# Shaping an antibody against ParE

An arginine on a strand near the N-terminus of ParE offers a binder both a positive charge to pair with and a long side chain to lie against. The target is plasmid stabilization system protein ParE from Hyphomicrobiales, and the binder is an antibody Fv. All structures and binding outcomes here are computed predictions, with no experiment behind them.

Target sequence: MRLRLTRTAARQLDHVLADIARHNPSGADAVRRRIGACLELLLRHPYAGQTTDRRGIRRIVVSPYPYIMTYRVGADEVIVRTIRHTARRPGA

Starting design: VH: QVQLVQSGAEVKKPGASVKVSCKASGYIFTFYSMHWVRQAPGQGLEWMGYIDLNNGKTKYNEKFKGKATMTSDTSASTAYMELSSLRSDDTAVYYCARVPQYGYFMDYWGQGTTVTVSS VL: DIVMTQSPSTLSASVGDRVTITCKASQSISDYLAWYQQKPGKAPKLLISDASDLDSGVPSRFSGSGSGTEFTLTISSLQPDDFATYFCQQDYSDPLTFGQGTKLEIK

Structure prediction before any mutation:
């Protein structure tokens, strides 16, 4: 089982972590580690996230932080599509 | 304003070594891996390997094991590649390029460092 | 090692032309393919990732398609700035490998 981020997800991850690091570098590192732990969970349990209204797209909350990852499960891969703040409106 | 700035051109004799630096700015250094790619004169691109800047783990293209050594200094946001036992066929431009921790594309590249090996 | 074979090796075209560059992988690489543009004396620049996703700031005249073993890069209306060498690259399996390059020259 392989895991990858789309270009969009990678860019969003950069923005999320850079925003946090402006005021709290250690907090950015904590969020990064938690995201990494969530990604490892998805490798072991690809269907752990909730289904969404979009076919084939699941989501998982990066608890305790206010971030959601959306992802797809392929034949032998997990593809993370977006990483967003829970307070943001869809499509922002 | 992501930038990768590499050390200047080097002229070396066969048997010498060279250490190329790649200083990163404008992003969180440890959230990426640093890849090294060479391009011999008039040739295509050849992947040499990477160092994971978070944990220091390296992976080398088998062709360059024993030739290249990749290291980093996190406090200086700088990656290094040392080439040992230089030969004339090591003459090339050497690029550093970053890859996101969970991505696979080289989204920013250094300007390249020309290493010339001649007697 | 996964061999990436580009065709053509050299392509002559005029401003305004539609051009297509092909990259073939020696085995399936899913969509783990990137395209780079390189101008003389410069580092490569990422154009497309995941076979079809344009990188930020890349003009919309560039597009990529394909999956599995065959991929294409298309420039819909060639501009003077597009004369360069183009490389495909796979990241499905180590070692990462590049195509041999396609040099796009002014006719």
């Amino acid at each position: 089982m392989r895991l990858r981020l789309t270009r969009t997800a990678a860019r969003q991850l950069d923005h999320v972590l850079a925003d946090i690091a402006r005021h709290n570098p250690s907090g950015a590192d904590a969020v990064r580690r938690r995201i990494g732990a969530c990604l490892e969970l998805l490798l072991r349990h690809p269907y752990a996230g909730q289904t969404t209204d979009r076919r084939g797209i699941r989501r998982i909350v990066v608890s305790p932080y206010p971030y959601i990852m959306t992802y797809r499960v392929g034949a032998d891969e997990v593809i993370v599509r977006t990483i967003r703040h829970t307070a943001r409106r869809p499509g922002a | 304003q992501v930038q990768l700035v590499q050390s200047g051109a080097e002229v070396k004799k066969p048997g010498a070594s060279v250490k190329v630096s790649c200083k990163a700015s404008g992003y969180i250094f440890t959230f990426y891996s640093m890849h090294w790619v060479r391009q011999a004169p008039g040739q295509g691109l050849e992947w040499m390997g990477y160092i994971d800047l978070n944990n220091g783990k390296t992976k080398y293209n088998e062709k360059f094991k024993g030739k290249a050594t990749m290291t980093s200094d996190t406090s200086a946001s700088t990656a290094y590649m040392e080439l040992s036992s230089l030969r004339s066929d090591d003459t090339a431009v050497y690029y550093c390029a970053r890859v996101p921790q969970y991505g696979y594309f080289m989204d920013y590249w250094g300007q390249g460092t020309t290493v010339t090996v001649s007697s | 090692d996964i061999v990436m074979t580009q065709s053509p090796s050299t392509l002559s075209a005029s401003v305004g032309d539609r051009v297509t560059i092909t990259c073939k992988a020696s085995q399936s690489i899913s969509d783990y393919l990137a395209w780079y543009q390189q101008k003389p004396g410069k580092a490569p620049k990422l154009l497309i990732s995941d076979a079809s996703d344009l990188d930020s700031g890349v003009p919309s005249r560039f597009s990529g398609s394909g999956s599995g073993t065959e991929f294409t890069l298309t420039i819909s209306s060639l501009q003077p700035d597009d004369f360069a060498t183009y490389f495909c690259q796979q990241d499905y399996s180590d070692p990462l490998t590049f195509g041999q390059g396609t040099k796009l020259e002014i006719k």

Numbering is sequential along each chain rather than following an antibody scheme. Binder residues are marked heavy or light, and all others, including that arginine, R4, belong to ParE.

## The first CDR loops and their neighbours

What does heavy F31N do, in place of a phenylalanine resting against target L17 and R32? Predicted binding is improved, and this design becomes the current lead. The asparagine only grazes those residues, while heavy F105 gains contact with target T6 and heavy D107 with target R7. A smaller side chain may let CDR-H3 settle closer.

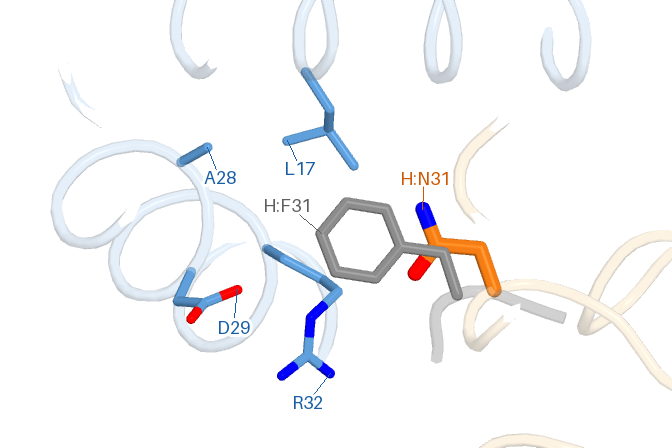
Heavy F31N beside target L17, D29 and R32, with the old side chain gray, the new one orange and target residues blue. Here and below, any dashes link polar atoms that lie close in one sampled model; only those that persist from model to model count as bonds in the text.

How does heavy Y32L/light D55L fare, when the tyrosine hydrogen-bonds to target D14 and the aspartate forms a salt bridge with target R7? It is expected to be a much weaker binder and is dropped. No reliable pose emerges. Leucine can make neither polar interaction, though the two effects cannot be separated.

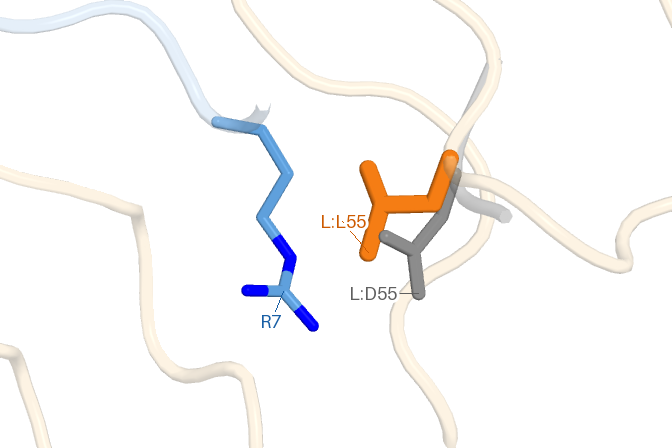
Light D55L near target R7, with the variant overlaid on the earlier design's pose.

What about light Y32E, replacing a tyrosine that lies against target R2 and R4 and hydrogen-bonds to E77? Predicted binding is sharply reduced, so the tyrosine stays. The complex cannot be modelled with confidence, but glutamate lacks the ring and may be repelled by target E77.

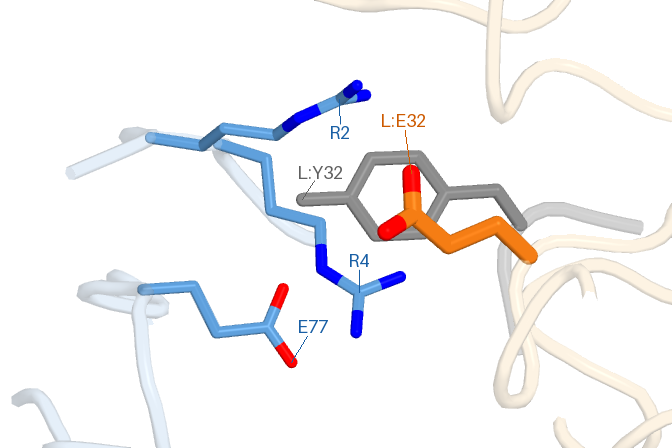
Light Y32E, superimposed on the earlier pose, with target R2, R4 and E77.

Heavy I28 sits against target L17, so what follows from heavy I28R? A far weaker binder is expected, and the current lead stands. The binder's placement becomes uncertain, plausibly because a charged group suits this hydrophobic spot on the helix poorly.

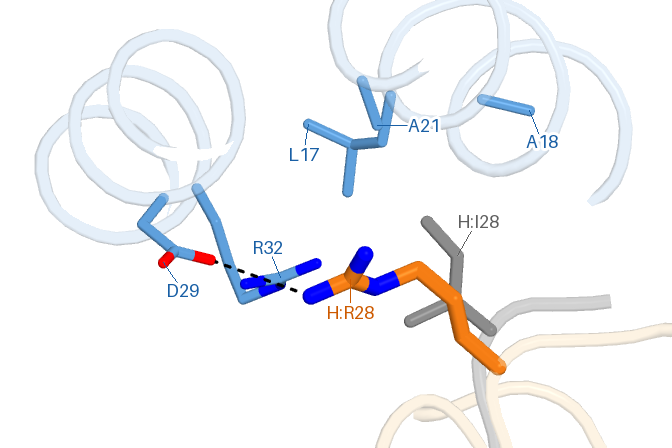
Heavy I28R with target L17, A18, A21, D29 and R32.

## Around the rim and along the strand

What happens with heavy N54R/light D91T, where the old residues just brush target R32 and R2, respectively? Predicted binding improves, and both substitutions are kept. Heavy R54 forms a salt bridge with target D29 and lies along R32 despite their like charges, while light T91 makes no lasting contact. The bridge may help, but either substitution could be responsible.

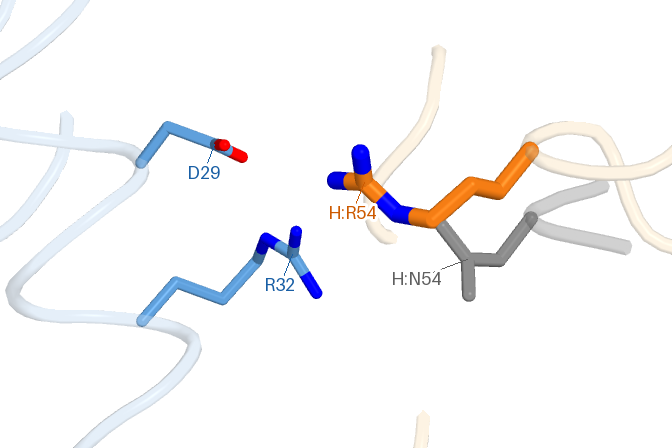
Heavy N54R with target D29 and R32.

Heavy Y104 and light D50 both press against target R4, the aspartate also forming a salt bridge, so what does heavy Y104W/light D50W do? It greatly reduces predicted binding, and neither substitution is retained. Heavy W104 contacts target R2 and the L3 backbone, light W50 touches R4 without pairing its charge, and heavy R54 loses its contacts. Lost charge pairing and added bulk are both plausible causes.

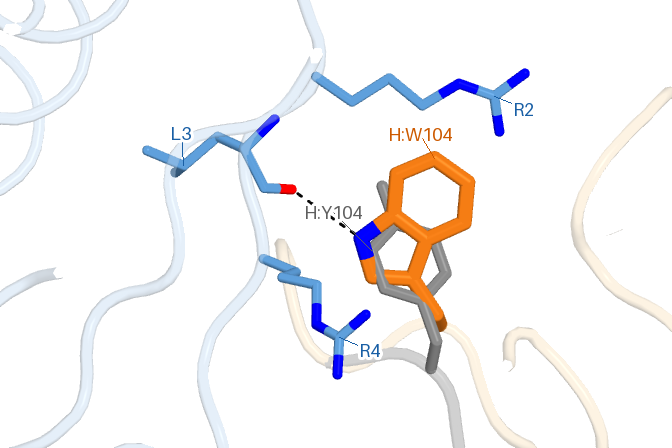
Heavy Y104W beside target R2, L3 and R4.

How about light S30R/L96R, where the serine skims target E77 and the leucine has no consistent target contact? This design is expected to be a stronger binder and becomes the current lead. Light R30 hydrogen-bonds to the backbone of target A75, light R96 finds no stable partner on ParE, and heavy R54 lets go of target D29 and R32. The longer reach of light R30 may help, though its effect is not isolated.

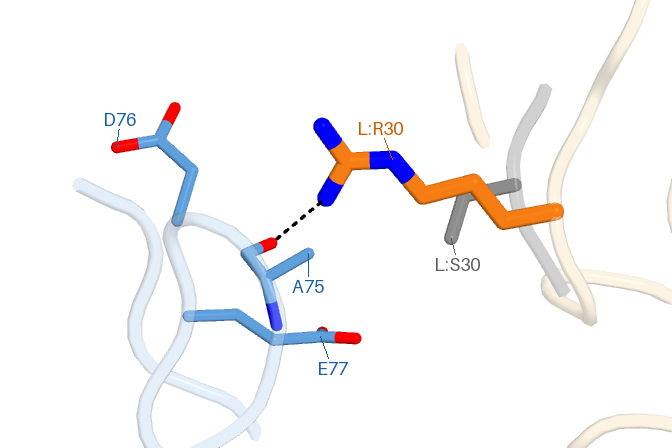
Light S30R near target A75, D76 and E77.

What comes of heavy Q101L, at a glutamine in glancing contact with target L5? Predicted binding is essentially unchanged, and the glutamine stays. The leucine has no persistent target contact, suggesting that this side chain contributes little.

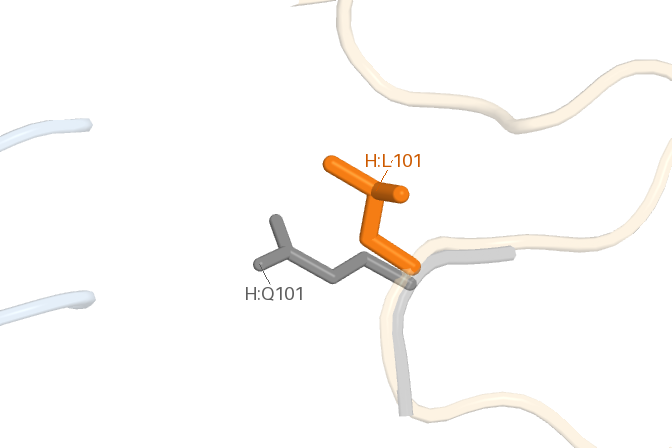
Heavy Q101L, with no target residue near enough to draw.

Light S56 grazes target R11, while light Y92 rests on target R2 and bonds to it through its own backbone, so how does light S56E/Y92Q compare? Predicted binding stays about level, and the current lead is retained. Light E56 gains a salt bridge with R11, and light Q92 keeps the backbone bond but loses the packing. Light R30 also loses its bond to target A75. Gains and losses may cancel.

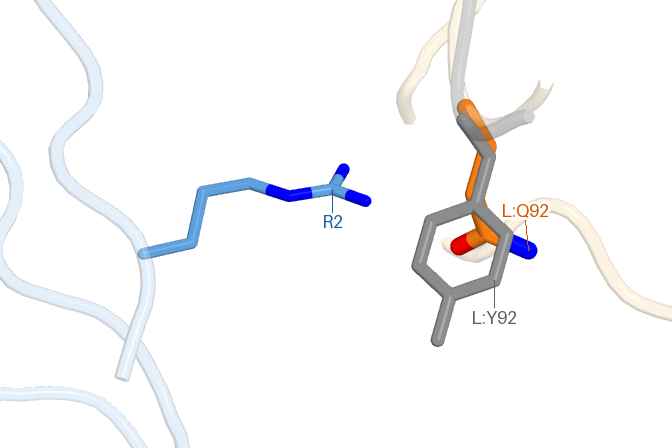
Light Y92Q beside target R2.

## Where CDR-L1 and CDR-H3 meet ParE

What is the effect of light D31P, given that the aspartate forms a salt bridge with target R4 but sits near the like-charged E77? A much weaker binder is expected, and the design is set aside. Proline scarcely reaches either residue. The missing bridge is a likely cause, and proline may also distort the loop.

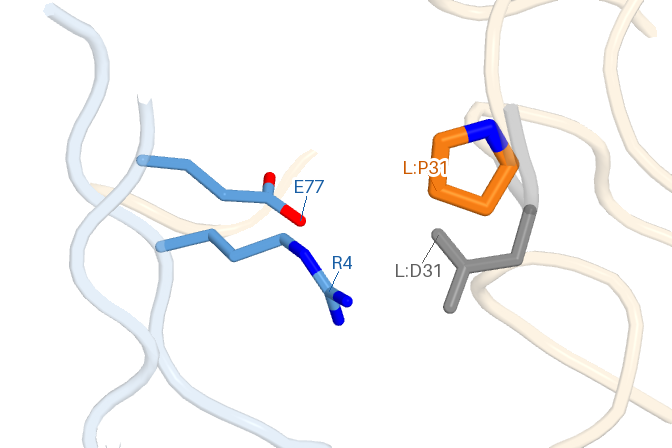
Light D31P with target R4 and E77.

And if light D31Y replaces that same aspartate? Predicted binding again falls steeply, so light D31 stays. The tyrosine lies against target R4 and hydrogen-bonds to E77, but carries no charge. Together, these designs suggest that pairing with R4 matters more here than contact alone.

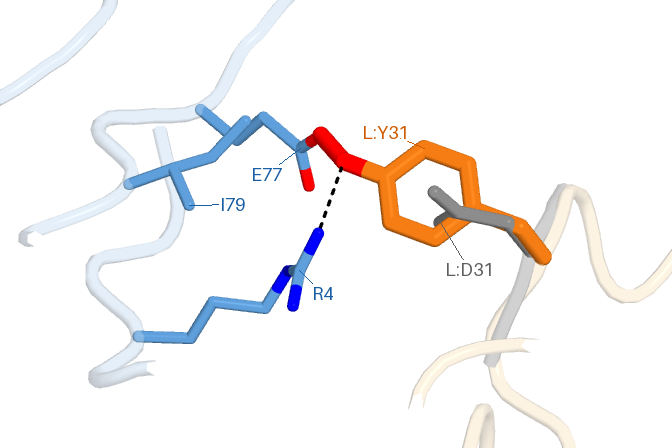
Light D31Y with target R4, E77 and I79.

What does heavy I28L/light Y32H do, with the isoleucine against target L17 and the tyrosine touching target R4 and bonding to E77? Predicted binding is reduced, and neither substitution is kept. Both new residues preserve those interactions, so the contacts do not explain the decline.

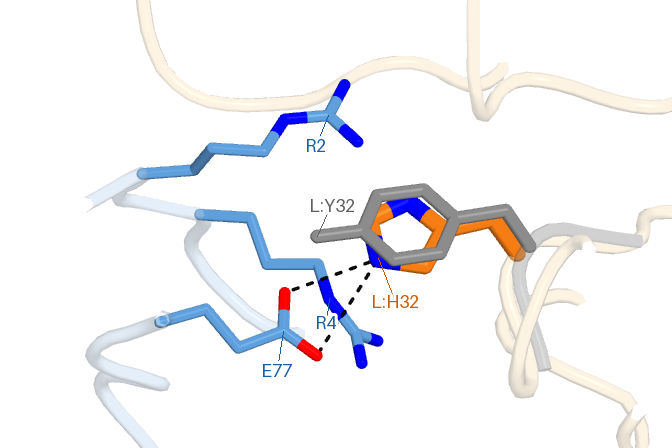
Light Y32H near target R2, R4 and E77.

Heavy G103 only brushes target L5, so what happens with heavy G103Y? The design is expected to be a weaker binder and is dropped. The ring reaches target T6, R7 and A10, but heavy P100 loses contact with A10 and heavy F105 with T6. The tyrosine seems to displace its own neighbours.

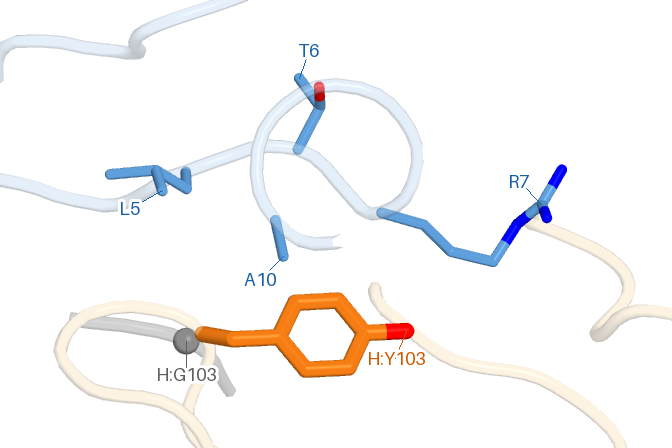
Heavy G103Y among target L5, T6, R7 and A10.

How does heavy G103A fare at the same glycine beside target L5? Predicted binding is improved, making this the current lead. Alanine still hardly touches L5, but heavy R54 regains target D29 and R32, while light D55 loses a salt bridge with target R11. A methyl group may steady the loop without the crowding of a ring.

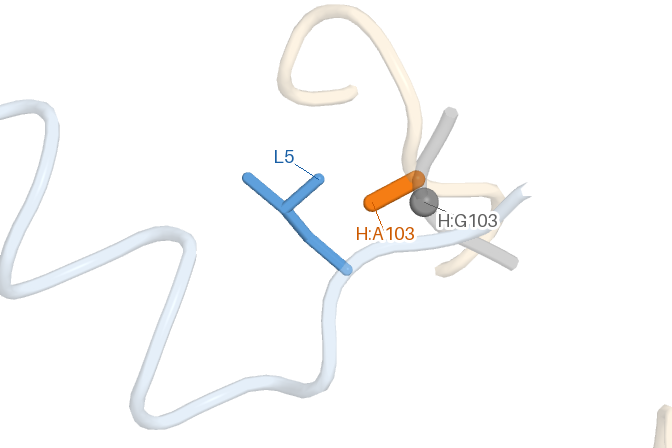
Heavy G103A beside target L5.

What results from light Y32V, at the tyrosine that rests on target R4 and hydrogen-bonds to E77? Predicted binding is reduced, and the current lead holds. Valine still touches R4 but cannot bond to E77. Since the histidine design keeps that bond and also falls behind, tyrosine's shape may matter alongside its hydroxyl.

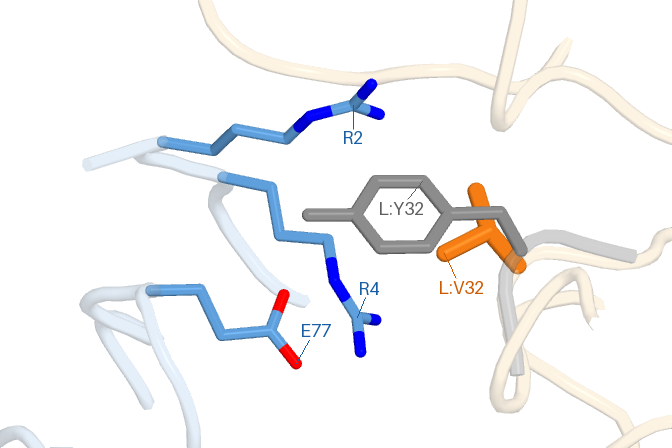
Light Y32V with target R2, R4 and E77.

## The whole interface

The best design carries heavy F31N/N54R/G103A and light S30R/D91T/L96R. Its interface is confidently modelled, and it is expected to be a much stronger binder than the start.

Final design: VH: QVQLVQSGAEVKKPGASVKVSCKASGYIFTNYSMHWVRQAPGQGLEWMGYIDLRNGKTKYNEKFKGKATMTSDTSASTAYMELSSLRSDDTAVYYCARVPQYAYFMDYWGQGTTVTVSS VL: DIVMTQSPSTLSASVGDRVTITCKASQSIRDYLAWYQQKPGKAPKLLISDASDLDSGVPSRFSGSGSGTEFTLTISSLQPDDFATYFCQQTYSDPRTFGQGTKLEIK

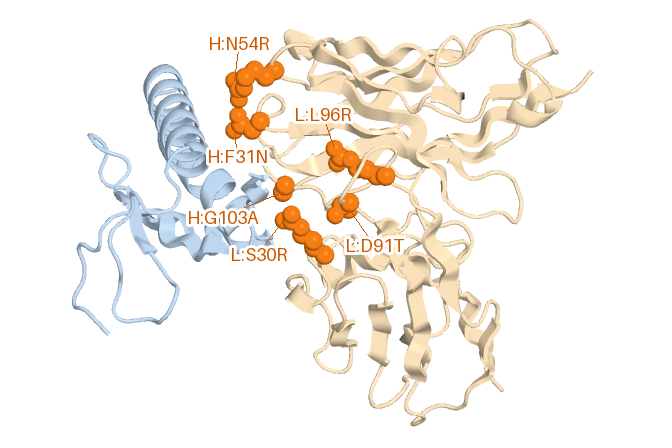
The final complex, with ParE pale blue, the binder pale orange and side chains that differ from the start as orange spheres.

Around target R4, the predictions favor acidic and aromatic partners: aspartates at light 31 and 50, and tyrosines at light 32 and heavy 104. Single substitutions support light D31 and light Y32 most directly. Heavy Y102, never varied, contacts target L3, L5 and L39 and pairs with the L5 backbone.

Along the helices, they favor hydrophobic heavy I28 against target L17, hydrogen-bonding heavy Y32 at target D14, acidic light D55 at target R7, and asparagine over phenylalanine at heavy 31. Alanine suits heavy 103. Arginines at heavy 54 and light 30 reach target D29 and E77 in the final model, though each arrives with a second substitution.

The predictions argue against removing the negative charges beside target R4, placing arginine at heavy 28 or glutamate at light 32, and crowding heavy 103 with a large ring.